Redesigning a nanobody against a carrier domain-containing protein

The target is a carrier domain-containing protein from unclassified Verrucomicrobiota, possibly just one domain of it: MTNTAQRVRELAAEEFQVSANEVQPTSGPEDIKGWDSTAHMRLMARIEETFSVSLDIEEIVEMVTIQAIIDTIKAKIGKS

The starting nanobody, numbered sequentially rather than by an antibody scheme, is: EVQLVESGGGLVQAGGSLRLSCVASGILLFLTKMAWYRQPPGNERDWVATIQGKRIKYADSVKGRFTVSRDNAKNTLYLQMNSLEPEDTATYYCWDENNKIWGQGTLVTVSS

Modelled complex:
């Protein structure tokens, strides 16, 4: 598991109020009960701060799994 | 405030197709457990399909004929209905499972 992936899992676990073991790359809102709109937007803000990236609404609405979040961050870090 | 507005209903011949839309405001659809229901005339509301994240489920009666999709940027849920039969005649509703909100419904009439 990459450093980015591990950090995303930790942040998601905190915001969704679940254990890190319950946060898998394939996990989406259908798998994690605490993953609602408020928690998602808090997670996005934490990601922007932690990784020093800026997320557009078009990117945010496509982050439907933990892996999608990780992939988006990696793409933005690679470009900036 | 959450609002759901369905559209796209109408009269169609058996074997035809229609696409219904449900435009949402006050929520992000991709984060919400959403469903399509239908209410045939004089009957109870029946479950048609559910979408949550990437998970989509269909009632056996519509599987293979109906397809749910979502346009996250437009915050719109779709129901593509193919191979329509007269028993598909109903008012179709979108349902926000998380907030327990119904849309106003859109009438689909399938003639033989």
């Amino acid at each position: 598991m990459t450093n980015t992936a591990q950090r995303v899992r930790e942040l998601a676990a905190e915001e969704f109020q679940v254990s890190a073991n319950e946060v898998q790359p394939t996990s989406g809102p259908e798998d994690i009960k605490g993953w609602d709109s408020t928690a998602h937007m808090r997670l996005m803000a934490r990601i922007e701060e932690t990784f020093s990236v800026s997320l557009d609404i078009e990117e945010i609405v496509e982050m439907v799994t933990i892996q999608a979040i990780i992939d988006t961050i990696k793409a933005k870090i690679g470009k900036s | 405030e959450v609002q759901l507005v369905e559209s796209g209903g109408g009269l169609v011949q058996a074997g035809g197709s229609l696409r219904l839309s449900c435009v949402a405001s006050g929520i992000l659809l991709f984060l919400t457990k959403m469903a399509w229901y239908r209410q045939p005339p004089g009957n109870e509301r029946d479950w048609v399909a559910t979408i949550q994240g990437k998970r989509i489920k269909y009632a056996d009666s519509v599987k293979g004929r109906f397809t749910v999709s979502r346009d996250n940027a437009k915050n719109t849920l779709y129901l593509q209905m193919n191979s329509l039969e007269p028993e598909d005649t109903a008012t179709y509703y979108c349902w926000d499972e998380n907030n327990k909100i119904w849309g106003q419904g859109t009438l689909v009439t399938v003639s033989s």

Every structure and outcome here comes from computation, and none from measurement.

Does the binder bind the target better with Arg55→Asn, in CDR2? Prediction: no, about the same. Neither version can be placed reliably on the target, so no contacts explain the indifference to losing a positive charge. The starting design remains the incumbent, the best design so far, on which each substitution is made.

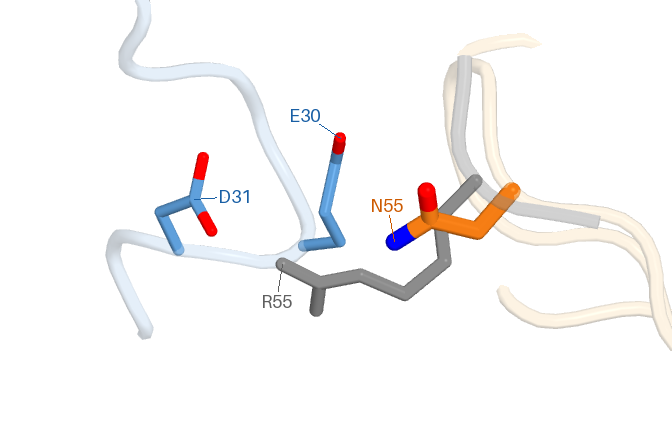
Binder Arg55→Asn near target Glu30 and Asp31, with the old side chain gray, the new one orange and the target's residues blue. Each close-up shows one of several predicted models, with close polar atoms joined by dashes; only those that persist from model to model count as bonds in the text.

Does the Leu31→Gly variant, altered in CDR1, bind more tightly or more loosely than the incumbent? Prediction: more loosely. The binder's placement is uncertain before and after. Glycine removes a hydrophobic side chain and makes the backbone more flexible, and either could be the cost. Leu31 stays.

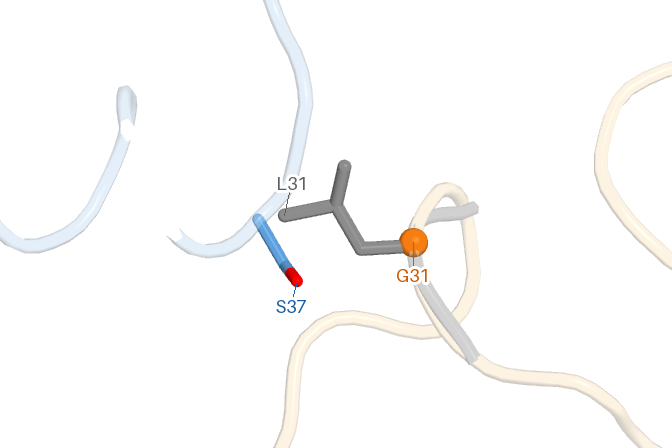
Binder Leu31→Gly near target Ser37, with the old binder laid onto the new pose.

Does Arg55→His help or harm binding? Prediction: neither, really. A mostly neutral ring does about as well as the long, charged arginine, again with no trustworthy pose to interpret. The incumbent is unchanged.

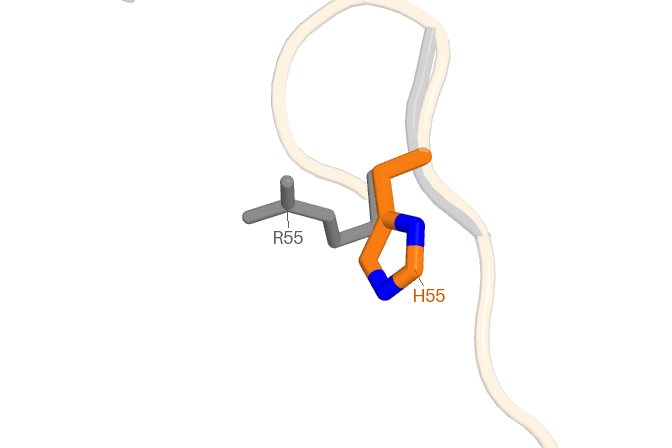
Binder Arg55→His, with the old binder laid onto the new pose and no target residue close enough to draw.

Does Phe30→Ile, in CDR1, reduce how well the binder holds the target? Prediction: yes, the hold is reduced. Neither design docks convincingly. Both side chains are hydrophobic, so the loss hints that the size or flat shape of the ring matters. Phe30 stays.

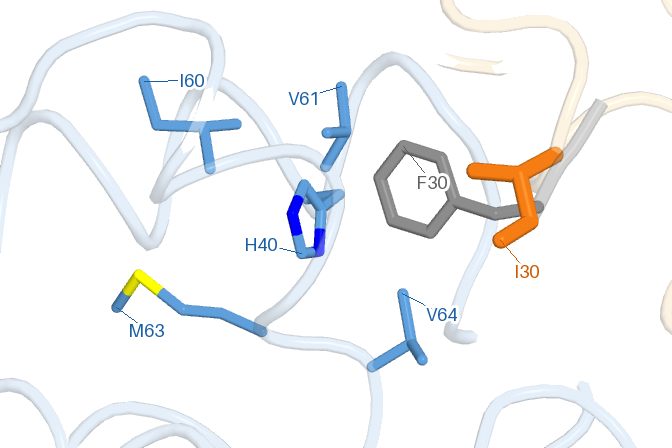
Binder Phe30→Ile near target His40, Ile60, Val61, Met63 and Val64.

Is Leu31→Lys likely to hurt the interaction? Prediction: yes, it likely does, and the substitution is dropped. The pose is still unresolved, but with both glycine and lysine trailing leucine, this position seems to prefer an uncharged, hydrophobic side chain.

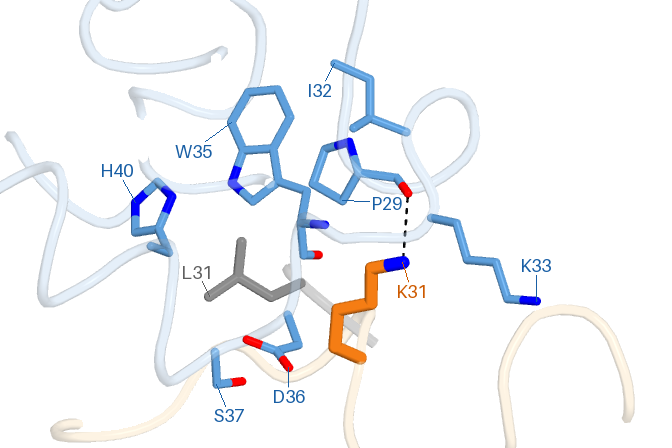
Binder Leu31→Lys near target residues including Pro29, Trp35, Ser37 and His40.

Does the binder bind better with Leu31→Phe? Prediction: yes, far better, and this design becomes the incumbent. Where the leucine version has no dependable placement, this one settles onto a definite site. Binder Phe31 nestles against target Pro29, Trp35, Ser37, His40 and Val64, and its backbone forms a hydrogen bond with the backbone of Ser37.

Proline, tryptophan, histidine and valine offer ring faces and nonpolar surface, which suit a broad, rigid aromatic group. Phenylalanine probably fills this pocket in a way the smaller, branched leucine cannot, and so anchors the loop.

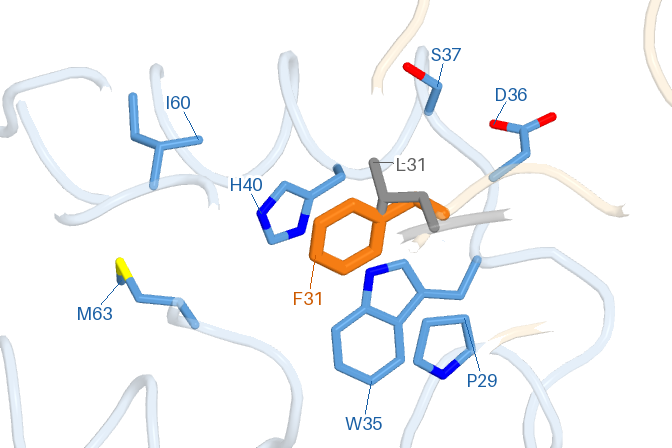
Binder Leu31→Phe near target residues including Pro29, Trp35, Ser37 and His40.

Is binding tighter or looser with Phe30→Tyr? Prediction: much tighter, and Tyr30 is carried forward. Both the old and the new ring lie against target Pro29 and Val64, so the contacts do not account for the gain. Tyrosine keeps the aromatic surface and adds a hydroxyl, which might suit a partly exposed edge of the interface, but no new hydrogen bond appears.

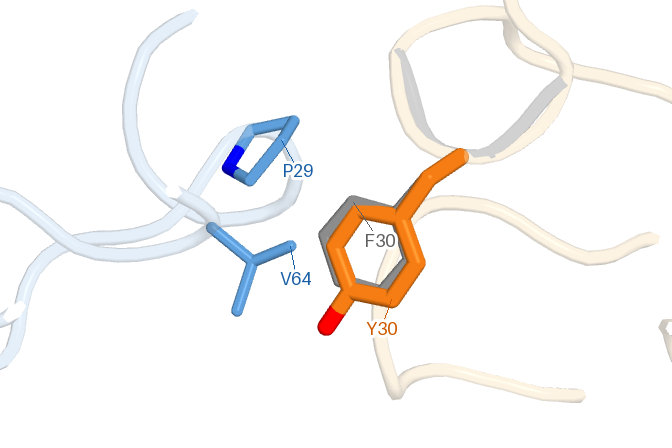
Binder Phe30→Tyr beside target Pro29 and Val64.

Does Lys54→Trp, in CDR2, help or harm? Prediction: it harms binding greatly, so Lys54 stays. The lysine only grazes target Glu30, whereas tryptophan presses against it and forms a hydrogen bond with it. More contact is evidently not enough. Target Glu30 and Asp31 make this patch acidic, and trading a positive charge for a bulky neutral ring probably forfeits an attraction that works even without close contact.

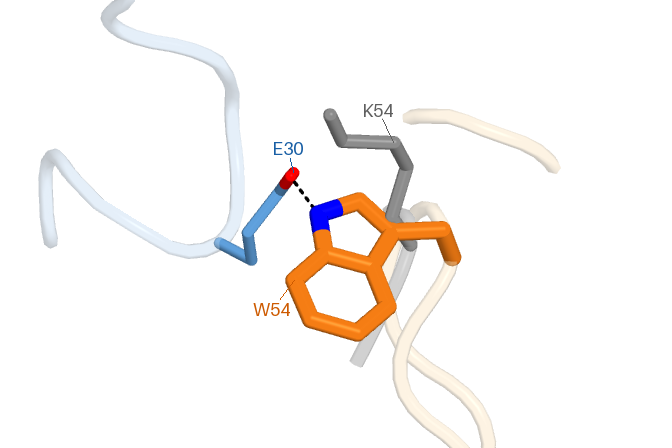
Binder Lys54→Trp beside target Glu30.

Does Lys54→Arg weaken the binder's hold? Prediction: no, the hold becomes firmer, and Arg54 joins the incumbent. In place of lysine's glancing touch, arginine rests against target Glu30 and forms salt bridges with both Glu30 and Asp31. It also makes a hydrogen bond to the backbone of target Thr26, while its own backbone makes one to Glu30.

The charge is the same as before, so the benefit likely comes from reach and geometry. Arginine's flat guanidinium group can donate hydrogen bonds in several directions and serve several partners at once.

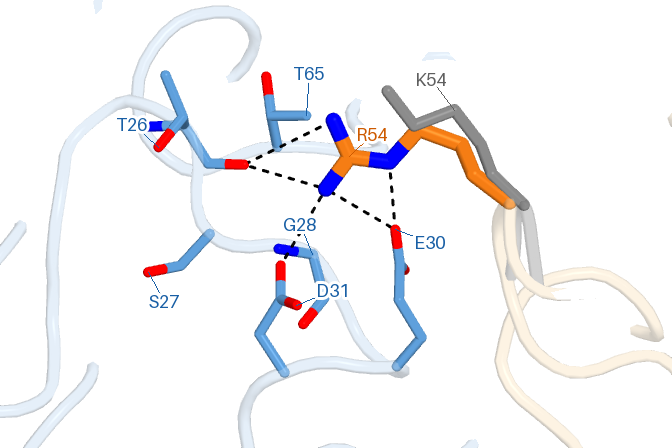
Binder Lys54→Arg near target residues including Thr26, Glu30 and Asp31.

Is Arg54→His likely to hurt the interaction? Prediction: yes, severely, and the incumbent stands. Histidine still lies against target Glu30 and forms a hydrogen bond with it, but both salt bridges and the bond to the target's Thr26 backbone disappear. Shorter and usually uncharged, it seems to fall short much as tryptophan does.

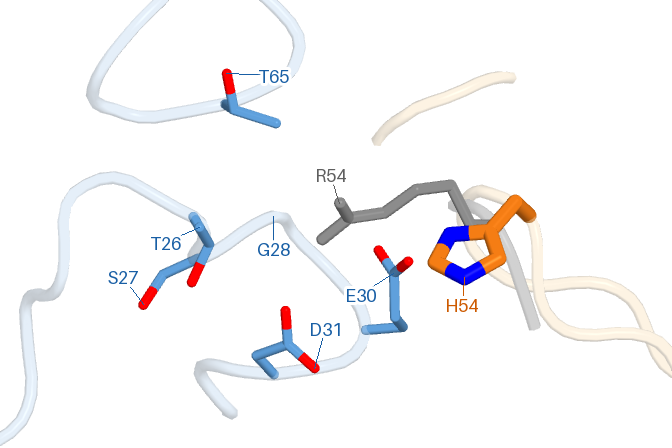
Binder Arg54→His near target residues including Thr26, Glu30 and Asp31.

Does the binder bind better with Phe31→Leu, which restores the original residue? Prediction: no, far worse. The ring's contacts with target Pro29, Trp35, Ser37, His40 and Val64 give way to a complex that can no longer be modelled with confidence. Binder Tyr30 and Arg54 are both present and cannot compensate, which supports reading Phe31 as the anchor. It is retained.

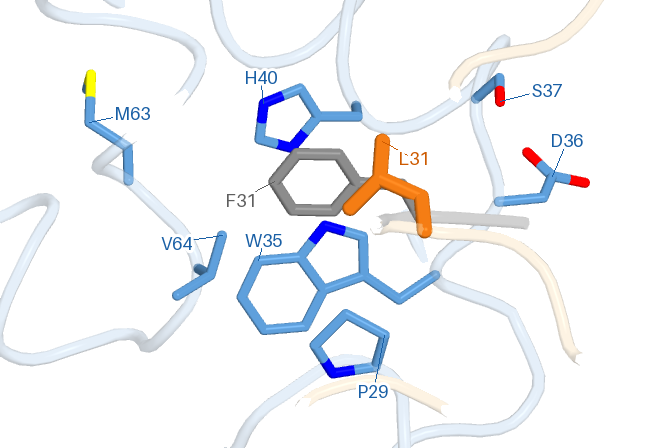
Binder Phe31→Leu near target residues including Pro29, Trp35, His40 and Val64.

Does the Arg55→Lys variant bind more tightly or more loosely? Prediction: neither; it binds about as well, and Arg55 stays. In the incumbent, this arginine lies along target Glu30, makes a hydrogen bond to that residue's backbone and forms a salt bridge with target Asp31. Lysine keeps only the packing against Glu30, while elsewhere binder Ile27 moves against target Ser37.

The lost bonds may be worth little, or the retained charge and the new contact may offset them. Together with the asparagine and histidine steps, though those lack a reliable pose, this suggests position 55 is more forgiving than position 54.

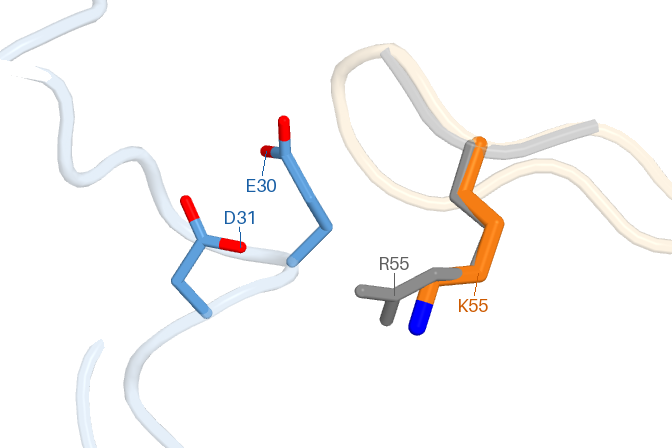
Binder Arg55→Lys beside target Glu30 and Asp31.

Does Tyr30→Trp help or harm? Prediction: it harms, so Tyr30 is kept. Tryptophan meets the same target residues, Pro29 and Val64, leaving the loss unexplained by contacts. Since tyrosine also beats phenylalanine, which in turn beats isoleucine, a plausible reading is that the site prefers a single aromatic ring with a polar tip and has no use for extra bulk.

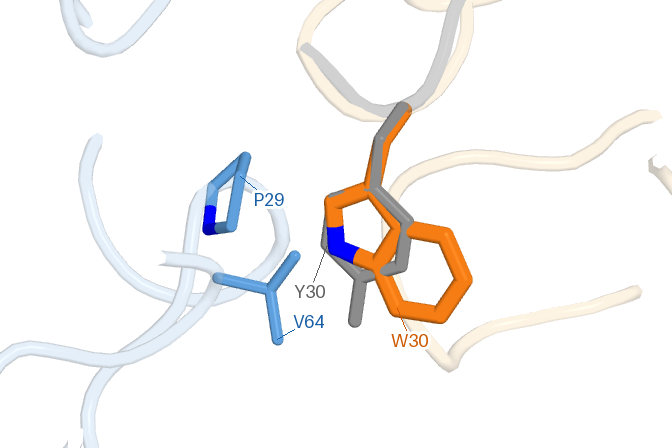
Binder Tyr30→Trp beside target Pro29 and Val64.

Does Arg54→Leu reduce the binder's hold? Prediction: yes, sharply, and it is discarded. Leucine merely brushes target Glu30, and all of arginine's salt bridges and hydrogen bonds are gone. Binder Ile27 gains contact with target Ser37, which does not make up the difference. Tryptophan, histidine and leucine differ widely in shape, yet all lack a dependable positive charge, the likeliest common cause of their losses.

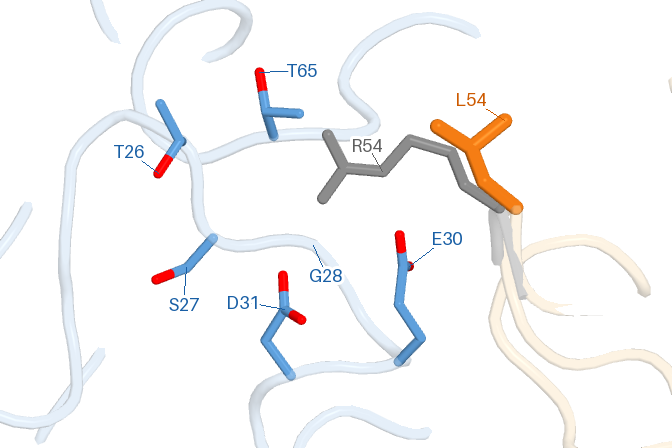
Binder Arg54→Leu near target residues including Thr26, Glu30 and Asp31.

Is Asn98→His, in CDR3, likely to hurt the interaction? Prediction: no, it probably stays the same. Asparagine only skims target Asp36, and the larger histidine sits more fully against it, without a hydrogen bond or salt bridge. Simply touching an acidic loop residue appears to add little, and Asn98 remains.

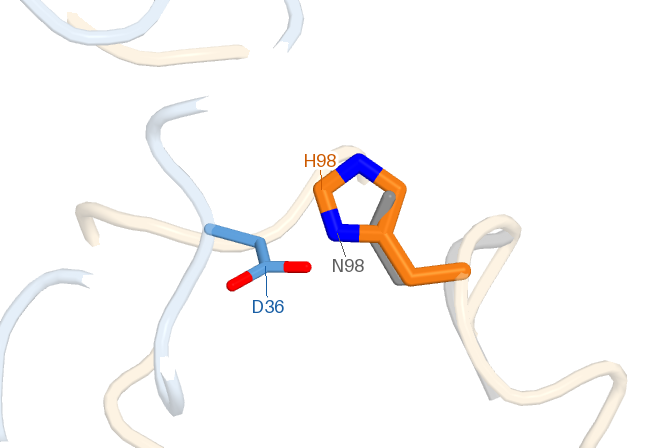
Binder Asn98→His beside target Asp36.

Does the binder bind better with Ile27→Val, in CDR1? Prediction: no, about the same. Both side chains make only marginal contact with target Ser37, so the one carbon removed is probably doing little work. The incumbent keeps Ile27.

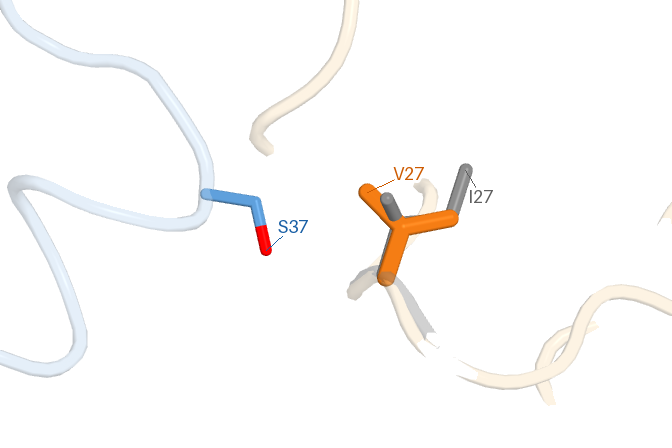
Binder Ile27→Val beside target Ser37.

Is binding tighter or looser with Thr32→Asn, in CDR1? Prediction: tighter, and Asn32 is adopted. Threonine hardly reaches target Ser37, whereas asparagine forms a hydrogen bond to its backbone, plausibly because the amide extends farther than threonine's hydroxyl.

The neighboring contacts shift too. Binder Ile27 now rests against target Ser37, and binder Phe31 adds contact with target Asp36 while losing its backbone hydrogen bond to Ser37. The gain may therefore reflect a reseating of CDR1 as much as the one new bond.

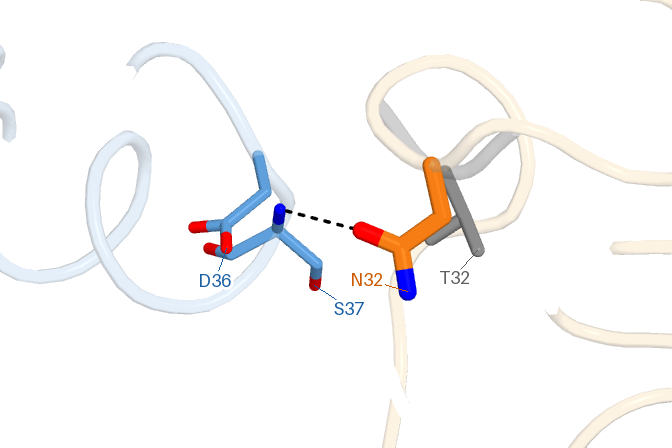
Binder Thr32→Asn beside target Asp36 and Ser37.

The best design overall carries Phe30→Tyr, Leu31→Phe, Thr32→Asn and Lys54→Arg. It has a confidently modelled interface and is predicted to bind far better than the start. Its sequence is: EVQLVESGGGLVQAGGSLRLSCVASGILLYFNKMAWYRQPPGNERDWVATIQGRRIKYADSVKGRFTVSRDNAKNTLYLQMNSLEPEDTATYYCWDENNKIWGQGTLVTVSS

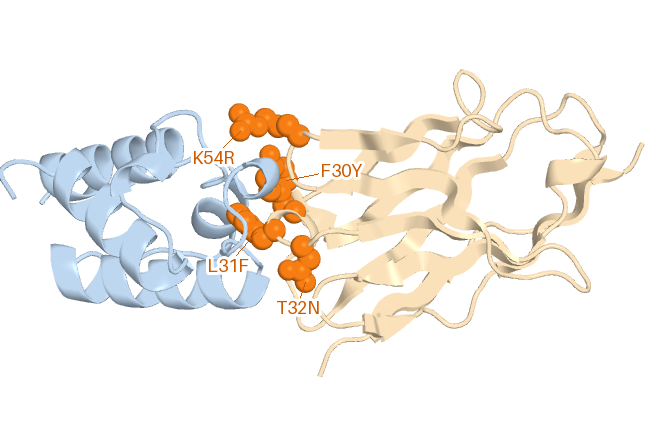
The whole final complex, with the target pale blue, the binder pale orange and the side chains that differ from the start shown as orange spheres.

On this target, the predictions favor aromatic packing from CDR1 paired with positive charge from CDR2. Binder position 31 does best with phenylalanine, set among target Pro29, Trp35, Asp36, Ser37, His40 and Val64. Position 30 favors tyrosine against target Pro29 and Val64, and position 32 favors asparagine, which reaches the backbone of target Ser37. Position 54 favors arginine, bridging the target's acidic Glu30 and Asp31 and bonding to its Thr26 backbone.

Binder Leu28, against target Met41 and Val61, and binder Gln52, against target Glu30, also line the interface but are untested. Positions 27, 55 and 98 tolerate the few substitutions tried, with no predicted gain. The predictions argue against leucine, glycine or lysine at binder position 31, isoleucine or tryptophan at 30, and giving up the positive charge at 54, even for a side chain that still forms a hydrogen bond with the target.